# Side-chain changes in a nanobody directed at a Niabella HPt domain-containing protein

A proline set within a helix marked the binding site on the target, an HPt domain-containing protein from Niabella. Leucine and isoleucine side chains formed a nonpolar patch with it, bordered by polar and acidic residues. All structures and outcomes described here came from computation, not from experiment.

Target sequence: MLATMTEPVLHNAETPYNSLDYLKDLLGNDANAVNDILNEIKVQWQEDRLHLGQAVAATDLEEVKRLLHRIKSTFSPLGPGHVLYLGVVTNGESFLEKRGSLSGDQDYWQKFMEDTEQMVGALPKEAH

Starting nanobody sequence: QVQLVESGGGLVQAGGSLRLSCAASGSISSIDHLGWYRQAPGKQRELVATIIGGSTKIYADSVKGRFTISRDNAKNTVYLQMNSLKPEDTAVYYCRHIVIDYDDADDYWGQGTQVTVSS

This is the structural model for those sequences.
């Protein structure tokens, strides 16, 4: 694989992205390491989605807060500008902070989980 | 503001061991990712070992079974234990700390410590 010097480098971490450039840089462009982390993210998300759905259904505000923080950590290797990470920060944690409760928001959280699932499904099966 | 200081490098015979340390100065309360990278003359910098998300350890294939990354949160220090050293491990070793705050990341690098493995 060519070094990253032949591709445009993102200049602004605040611009949302869905590329693996941050993760590749973190792992020194080691394709096997990148693939290991991608697989771990996908596996952990499956567990986190199940638990988040249960917590939302049970109206367990404190558990939803904990799970969002955990999901944020799961996506953090993708970088703070990645659409998955930003989705948890903005549509998860910041939204919940403004609302202060789960009341009336069951459909919102169902859509949040579905949108996140689609974005996780769009992650590459293998980095090159 | 945080400064990373590596130590523990030096000259060692093949088969020997070294322990690198990376001490963080200043206030650094939550580290999301940390690791060791190395760069040999004329080569690109490569991953040696990293701890991702505070707990997941990833090693380059070339060092698996020989190197161990660890951290001591009380001392704000990251270690790389390097055993069974080979001439191919000769490089400048850099430590890296990444702190993610909301949607921004602070990426700290040390200045590097030379490791030279003689045959």
């Amino acid at each position: 694989m060519l070094a990253t010097m032949t591709e445009p480098v993102l200049h602004n971490a605040e611009t949302p992205y869905n590329s693996l450039d941050y993760l590749k840089d973190l792992l020194g462009n080691d394709a096997n390491a990148v693939n290991d982390i991608l697989n771990e993210i996908k596996v952990q998300w499956q567990e986190d989605r199940l638990h988040l759905g249960q917590a939302v259904a049970a109206t367990d505000l404190e558990e939803v807060k904990r799970l969002l923080h955990r999901i944020k950590s799961t996506f953090s290797p993708l970088g703070p500008g990645h659409v998955l990470y930003l989705g948890v920060v903005t549509n998860g944690e910041s939204f919940l902070e403004k609302r202060g409760s789960l009341s009336g928001d069951q459909d919102y959280w169902q859509k949040f989980m579905e949108d996140t699932e689609q974005m996780v499904g769009a992650l590459p099966k293998e980095a090159h | 503001q945080v400064q990373l200081v590596e130590s523990g490098g030096g000259l060692v015979q093949a088969g020997g061991s070294l322990r690198l340390s990376c001490a963080a100065s200043g206030s650094i309360s939550s580290i999301d990712h940390l690791g060791w990278y190395r760069q040999a003359p004329g080569k690109q910098r490569e991953l040696v070992a990293t701890i991702i998300g505070g707990s997941t350890k990833i090693y380059a294939d070339s060092v698996k079974g020989r190197f161990t990354i660890s951290r001591d949160n009380a001392k704000n220090t990251v270690y790389l234990q390097m055993n069974s050293l080979k001439p191919e491990d000769t490089a400048v070793y850099y430590c890296r700390h990444i702190v993610i705050d909301y949607d921004d990341a602070d990426d700290y690098w040390g200045q590097g410590t030379q490791v030279t493995v003689s045959s």

Residues were numbered sequentially along each chain, not by an antibody scheme. In the starting model, binder His33 and Ile52 both lay against target Leu26 and Pro77. Binder Tyr37 hydrogen-bonded to the backbone of target Leu26, and binder Arg96 formed a salt bridge with target Asp25. Each mutant was made from, and compared with, the best design up to that point, termed the parent. All mutations were in the binder.

## 1. S30D/T56I/D104S

Ser30 had no stable target contact, Thr56 hydrogen-bonded to target Glu40, and Asp104 grazed target Pro80. The mutant scored about level with the parent and was set aside. Ile56 rested on target Ile37 and Glu40, while Asp30 and Ser104 made only marginal contact. The added packing may have offset the lost hydrogen bond.

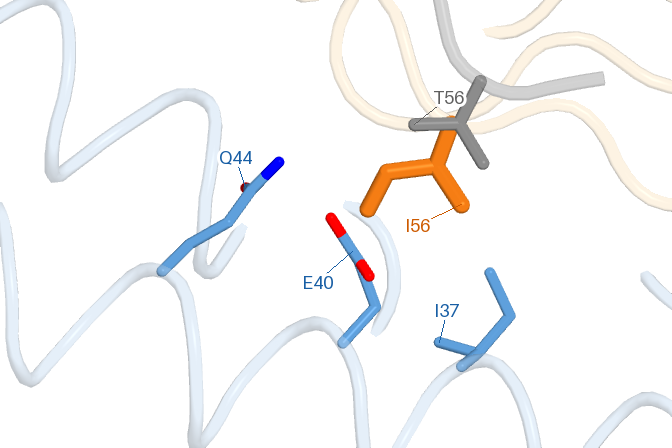
T56I, with the old side chain in gray, the new one in orange, and target Ile37, Glu40 and Gln44 in blue. Each close-up shows one of several predicted models, with close polar atoms joined by dashes; only those that persist from model to model count as bonds in the text.

## 2. G53M

Gly53, in CDR2, only brushed target Ser73. With methionine there, the design scored above the parent and replaced it. Met53 reached target Ile37, Glu40, Ile41, Thr74 and Pro77. Its flexible, nonpolar side chain probably filled a partly hydrophobic space that glycine had left empty.

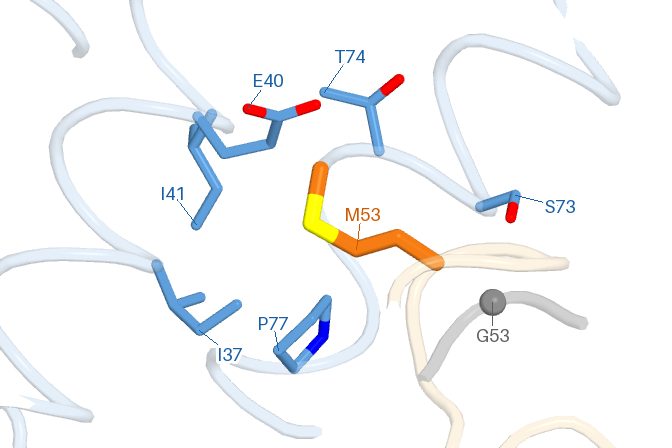
G53M among target Ile37, Glu40, Ile41, Thr74 and Pro77.

## 3. G54R

The adjacent Gly54 also made only glancing contact with target Ser73. The mutant scored above the parent, and Arg54 was carried forward with Met53. Arginine hydrogen-bonded to target Gln44, Thr74 and the Arg70 backbone, and lay along target Arg70 and Ser73. These interactions apparently outweighed any repulsion between the two nearby positive charges.

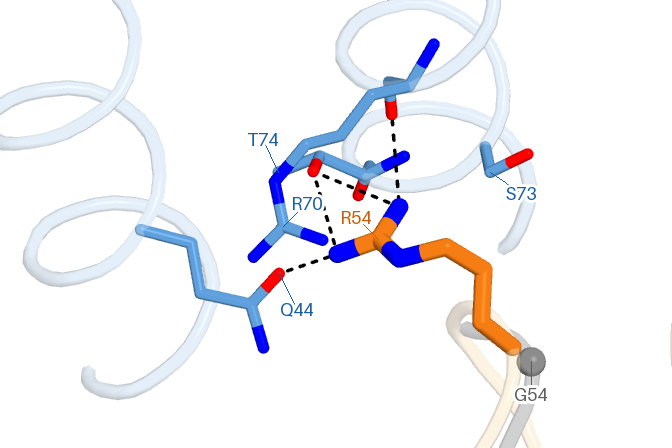
G54R with target Gln44, Arg70, Ser73 and Thr74.

## 4. I58N

Ile58, in CDR2, sat against target Ala33 and Ile37. The asparagine mutant scored below the parent and was dropped. Asn58 merely skimmed target Leu27 and Ala33, suggesting that a polar amide was a poor substitute for isoleucine on this nonpolar surface.

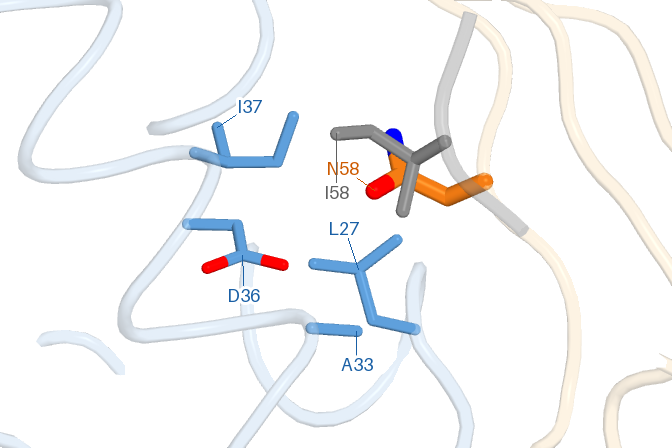
I58N beside target Leu27, Ala33, Asp36 and Ile37.

## 5. R54Y/T56Q/I100L

Arg54 hydrogen-bonded to target Gln44, Arg70 and Thr74, Thr56 by now only grazed the target, and Ile100 contacted target Pro80 and Tyr85. This combination scored below the parent, which was retained. Tyr54 engaged only target Ser73, Gln56 lay against target Glu40, and Leu100 lost contact with target Tyr85. Loss of the arginine's hydrogen bonds was a plausible cause, although the mutations were not separated.

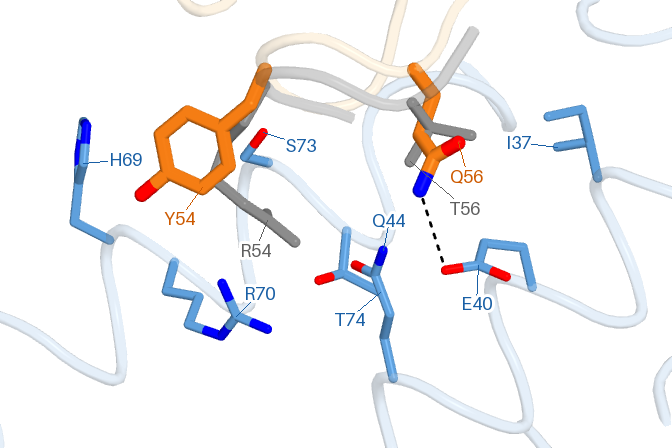
R54Y and T56Q with target Glu40, Gln44, Arg70, Ser73 and Thr74.

## 6. D103G

Asp103, in CDR3, rested on target Ala13. The mutant scored about the same as the parent and was not adopted. Gly103 made faint contacts with target Leu10, Asn12, Pro80 and Leu86. The aspartate side chain thus seemed to contribute little.

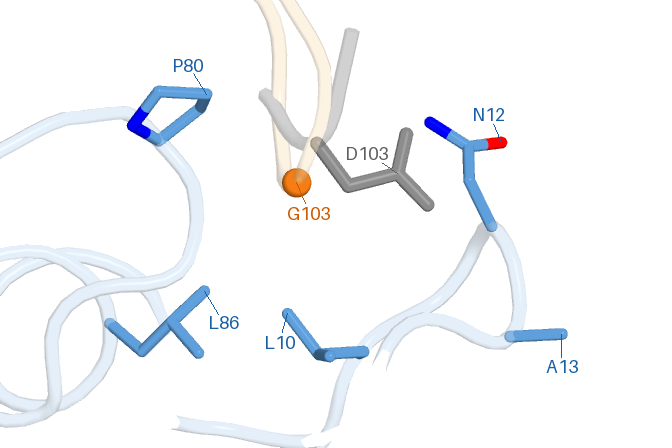
D103G near target Leu10, Asn12, Ala13, Pro80 and Leu86.

## 7. I52F

In the parent, Ile52 of CDR2 lay against target Ile37 and Pro77. With phenylalanine in its place, the design scored far below the parent and was discarded. Phe52 kept those partners and added target Leu26 and Leu27, but binder Ile100 lost its packing against target Pro80 and Tyr85. The rigid ring may have been too bulky, gaining local contact at the expense of the fit elsewhere.

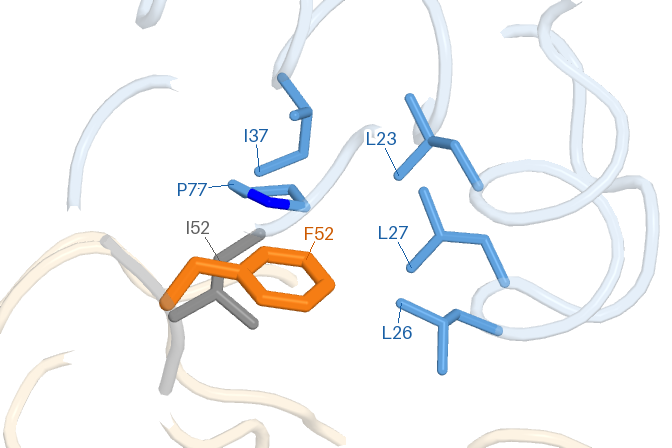
I52F among target Leu26, Leu27, Ile37 and Pro77.

## 8. I52L/I98V/A105Y

Ile52 contacted target Ile37 and Pro77, Ile98 skimmed target Tyr22 and Leu26, and Ala105 sat on target Pro80. The mutant scored above the parent, and all three mutations were carried forward. Leu52 additionally reached target Leu26, while Val98 stayed marginal. Tyr105 packed against target His11, Tyr22 and Pro80 and formed hydrogen bonds with His11, including between their backbones. Binder His33 gained a hydrogen bond to target Tyr22. The contacts changed most at position 105, but the gain could not be assigned to any one mutation.

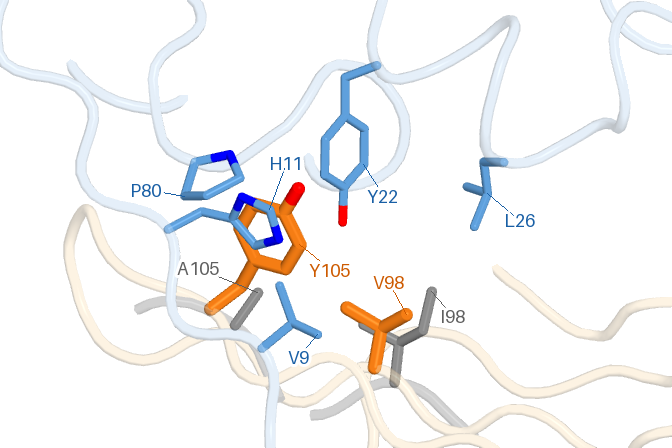
A105Y and I98V with target His11, Tyr22, Leu26 and Pro80.

## 9. H33D

His33, in CDR1, was nestled against target Tyr22, Leu26, Ser76 and Pro77, hydrogen-bonding to Tyr22 and the Ser76 backbone. The aspartate mutant scored far below the parent, so histidine stayed. Asp33 made only a hydrogen bond to target Ser76. The short carboxylate probably could not replace the ring's packing and was costly to shield from water.

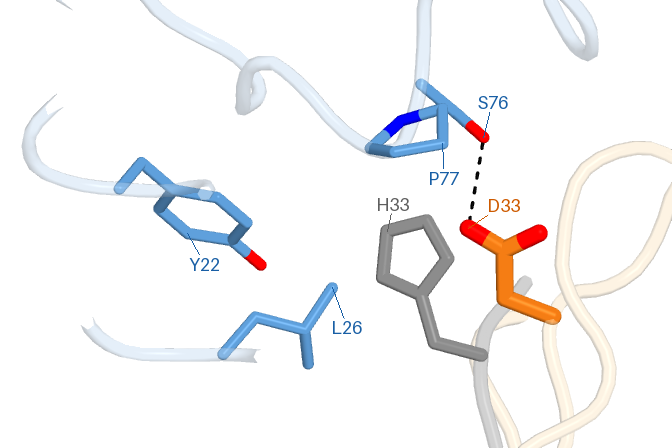
H33D facing target Tyr22, Leu26, Ser76 and Pro77.

## 10. I31F/H33D/D103G

Ile31 had no persistent contact, His33 lay against the patch around target Pro77, and Asp103 touched the target only lightly. Together the mutations scored below the parent and were not kept. The nanobody shifted, and Phe31 met target His69, Arg70 and Ser73. Asp33 again bonded only to target Ser76, and the salt bridge from binder Arg96 to target Asp25 disappeared. Given its effect alone, H33D was the likeliest liability.

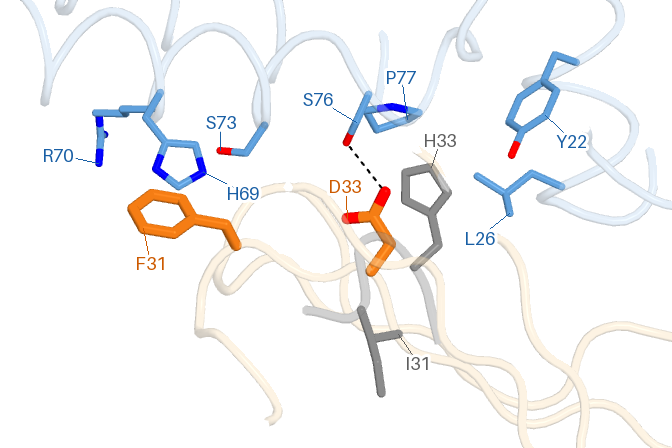
H33D and I31F with target Tyr22, His69, Arg70, Ser73 and Ser76.

## 11. R54K

Arg54 linked target Gln44, Thr74 and the Arg70 backbone through hydrogen bonds. The lysine mutant scored below the parent, and arginine was retained. Lys54 lost those bonds and instead made a backbone hydrogen bond to target Ser73. Positive charge alone therefore seemed insufficient. As with glycine and tyrosine, the missing feature was probably the guanidinium group, which can donate hydrogen bonds in several directions.

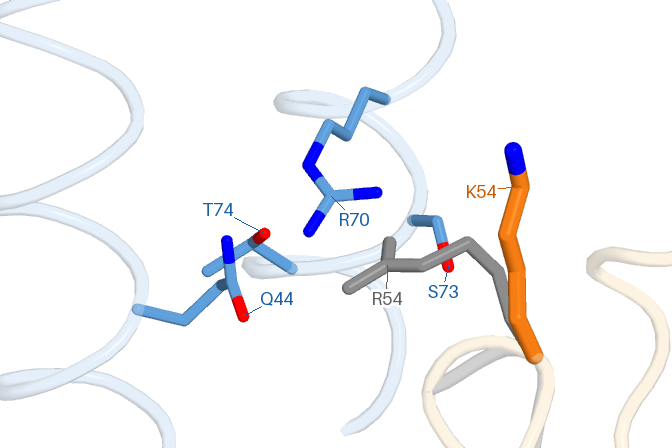
R54K beside target Gln44, Arg70, Ser73 and Thr74.

## 12. L52T

Leu52 covered target Leu26, Ile37 and Pro77. The threonine mutant scored far below the parent and was dropped. Thr52 only grazed target Ile37, the nanobody moved, and binder His33 lost its hydrogen bonds to target Tyr22 and the Ser76 backbone. Threonine was probably too small and polar for a position where phenylalanine had seemed too large.

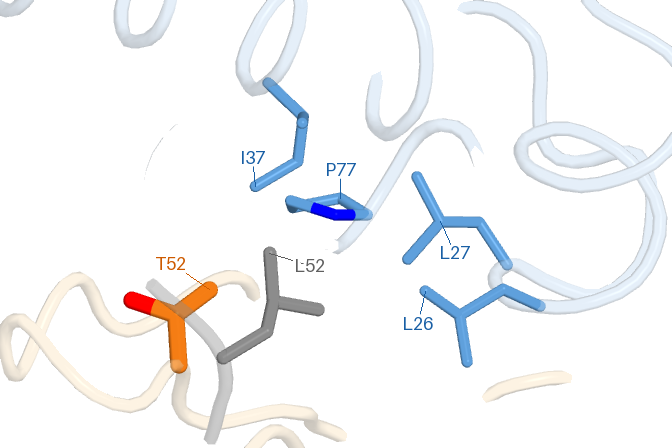
L52T with target Leu26, Leu27, Ile37 and Pro77.

## 13. D103N/Y105K/D107H

In CDR3, Asp103 was peripheral and Tyr105 engaged target His11, Tyr22 and Pro80. Asp107 paired with the backbone of target Val9 and lay near the like charge of target Asp25. The mutant scored below the parent, which remained in place. The nanobody was repositioned, none of the new residues made firm contact, and binder Tyr108 left target Pro8. Weakened contact with the target's N-terminal segment plausibly outweighed any relief of charge repulsion.

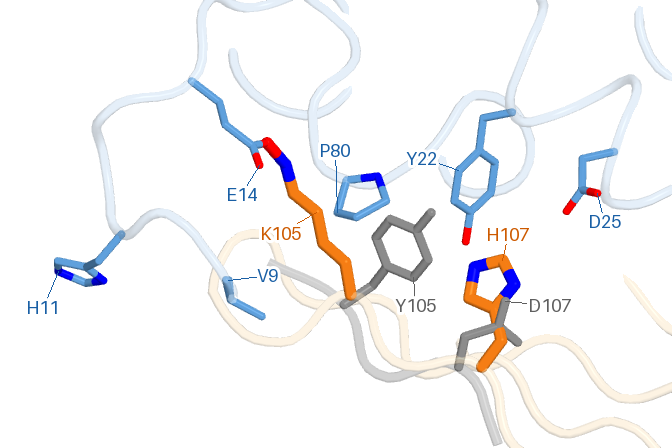
Y105K and D107H near target Val9, His11, Tyr22, Asp25 and Pro80.

## 14. I100V

Ile100, in CDR3, rested against target Pro80 and Tyr85. The valine mutant scored on a par with the parent and was not carried forward. In a shifted complex, Val100 contacted target Ser76 and Tyr85. Binder Ile31 gained packing while binder His33 lost some, and these changes may have cancelled out.

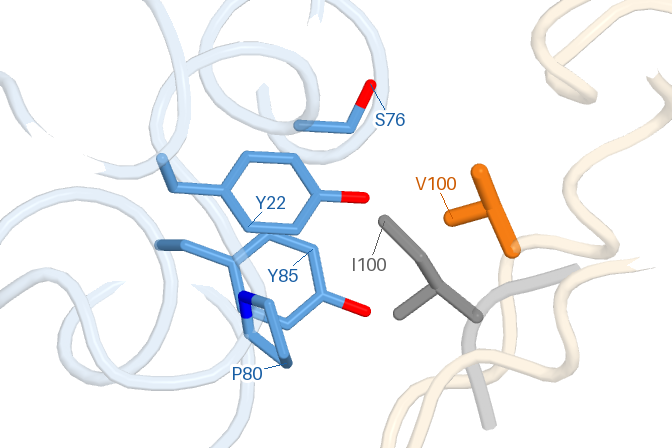
I100V with target Tyr22, Ser76, Pro80 and Tyr85.

## 15. Y105F

Tyr105 lay against target His11, Tyr22 and Pro80 and hydrogen-bonded to His11. The mutant scored neither clearly above nor below the parent, so tyrosine stayed. Phe105 kept that packing and a backbone hydrogen bond to target His11, and also reached target Ser76, Gly79 and Tyr85. The aromatic ring appeared to matter more than its hydroxyl.

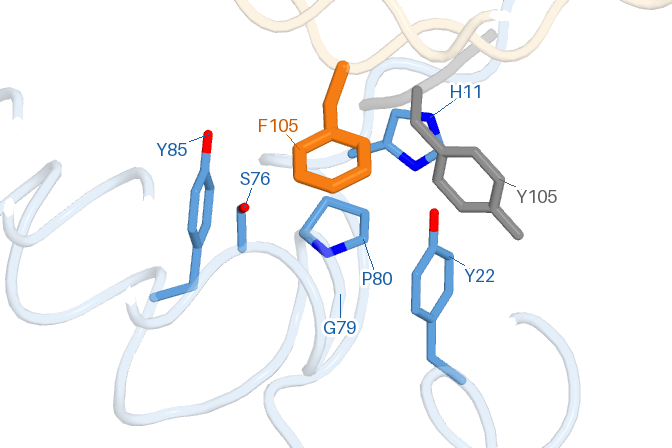
Y105F among target His11, Tyr22, Ser76, Pro80 and Tyr85.

## Final design and preferences of the target

The best design was mutant 8, which carried I52L/G53M/G54R/I98V/A105Y. It scored far above the starting nanobody, and its interface was predicted with confidence.

Final sequence: QVQLVESGGGLVQAGGSLRLSCAASGSISSIDHLGWYRQAPGKQRELVATILMRSTKIYADSVKGRFTISRDNAKNTVYLQMNSLKPEDTAVYYCRHVVIDYDDYDDYWGQGTQVTVSS

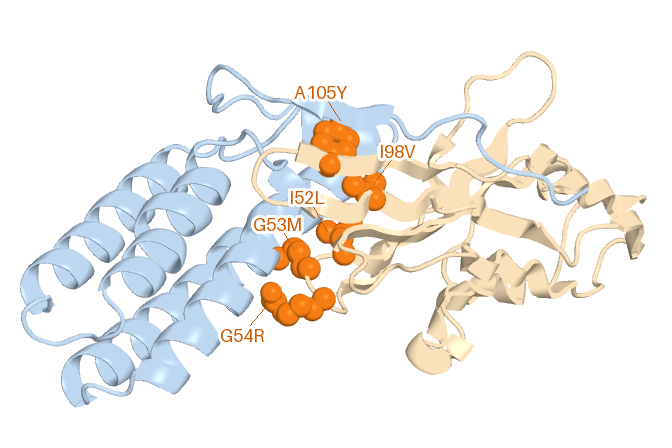
The final complex, with the target in pale blue, the binder in pale orange, and side chains that differ from the start as orange spheres.

The predictions favored a binder that covered the nonpolar patch around target Leu26, Ile37 and Pro77. On the binder, this meant histidine at 33, leucine or isoleucine at 52, methionine at 53 and isoleucine at 58. Arginine at 54 supplied hydrogen bonds to the adjoining polar surface. An aromatic residue at 105, spanning target His11, Tyr22 and Pro80, featured in the best-scoring designs, although its advantage over alanine was never isolated. Position 100 tolerated valine, and 103 tolerated glycine.

The predictions disfavored aspartate at 33, a bulky ring or a small polar side chain at 52, lysine at 54 and asparagine at 58. Combinations containing tyrosine at 54 or lysine at 105 also scored below their parents.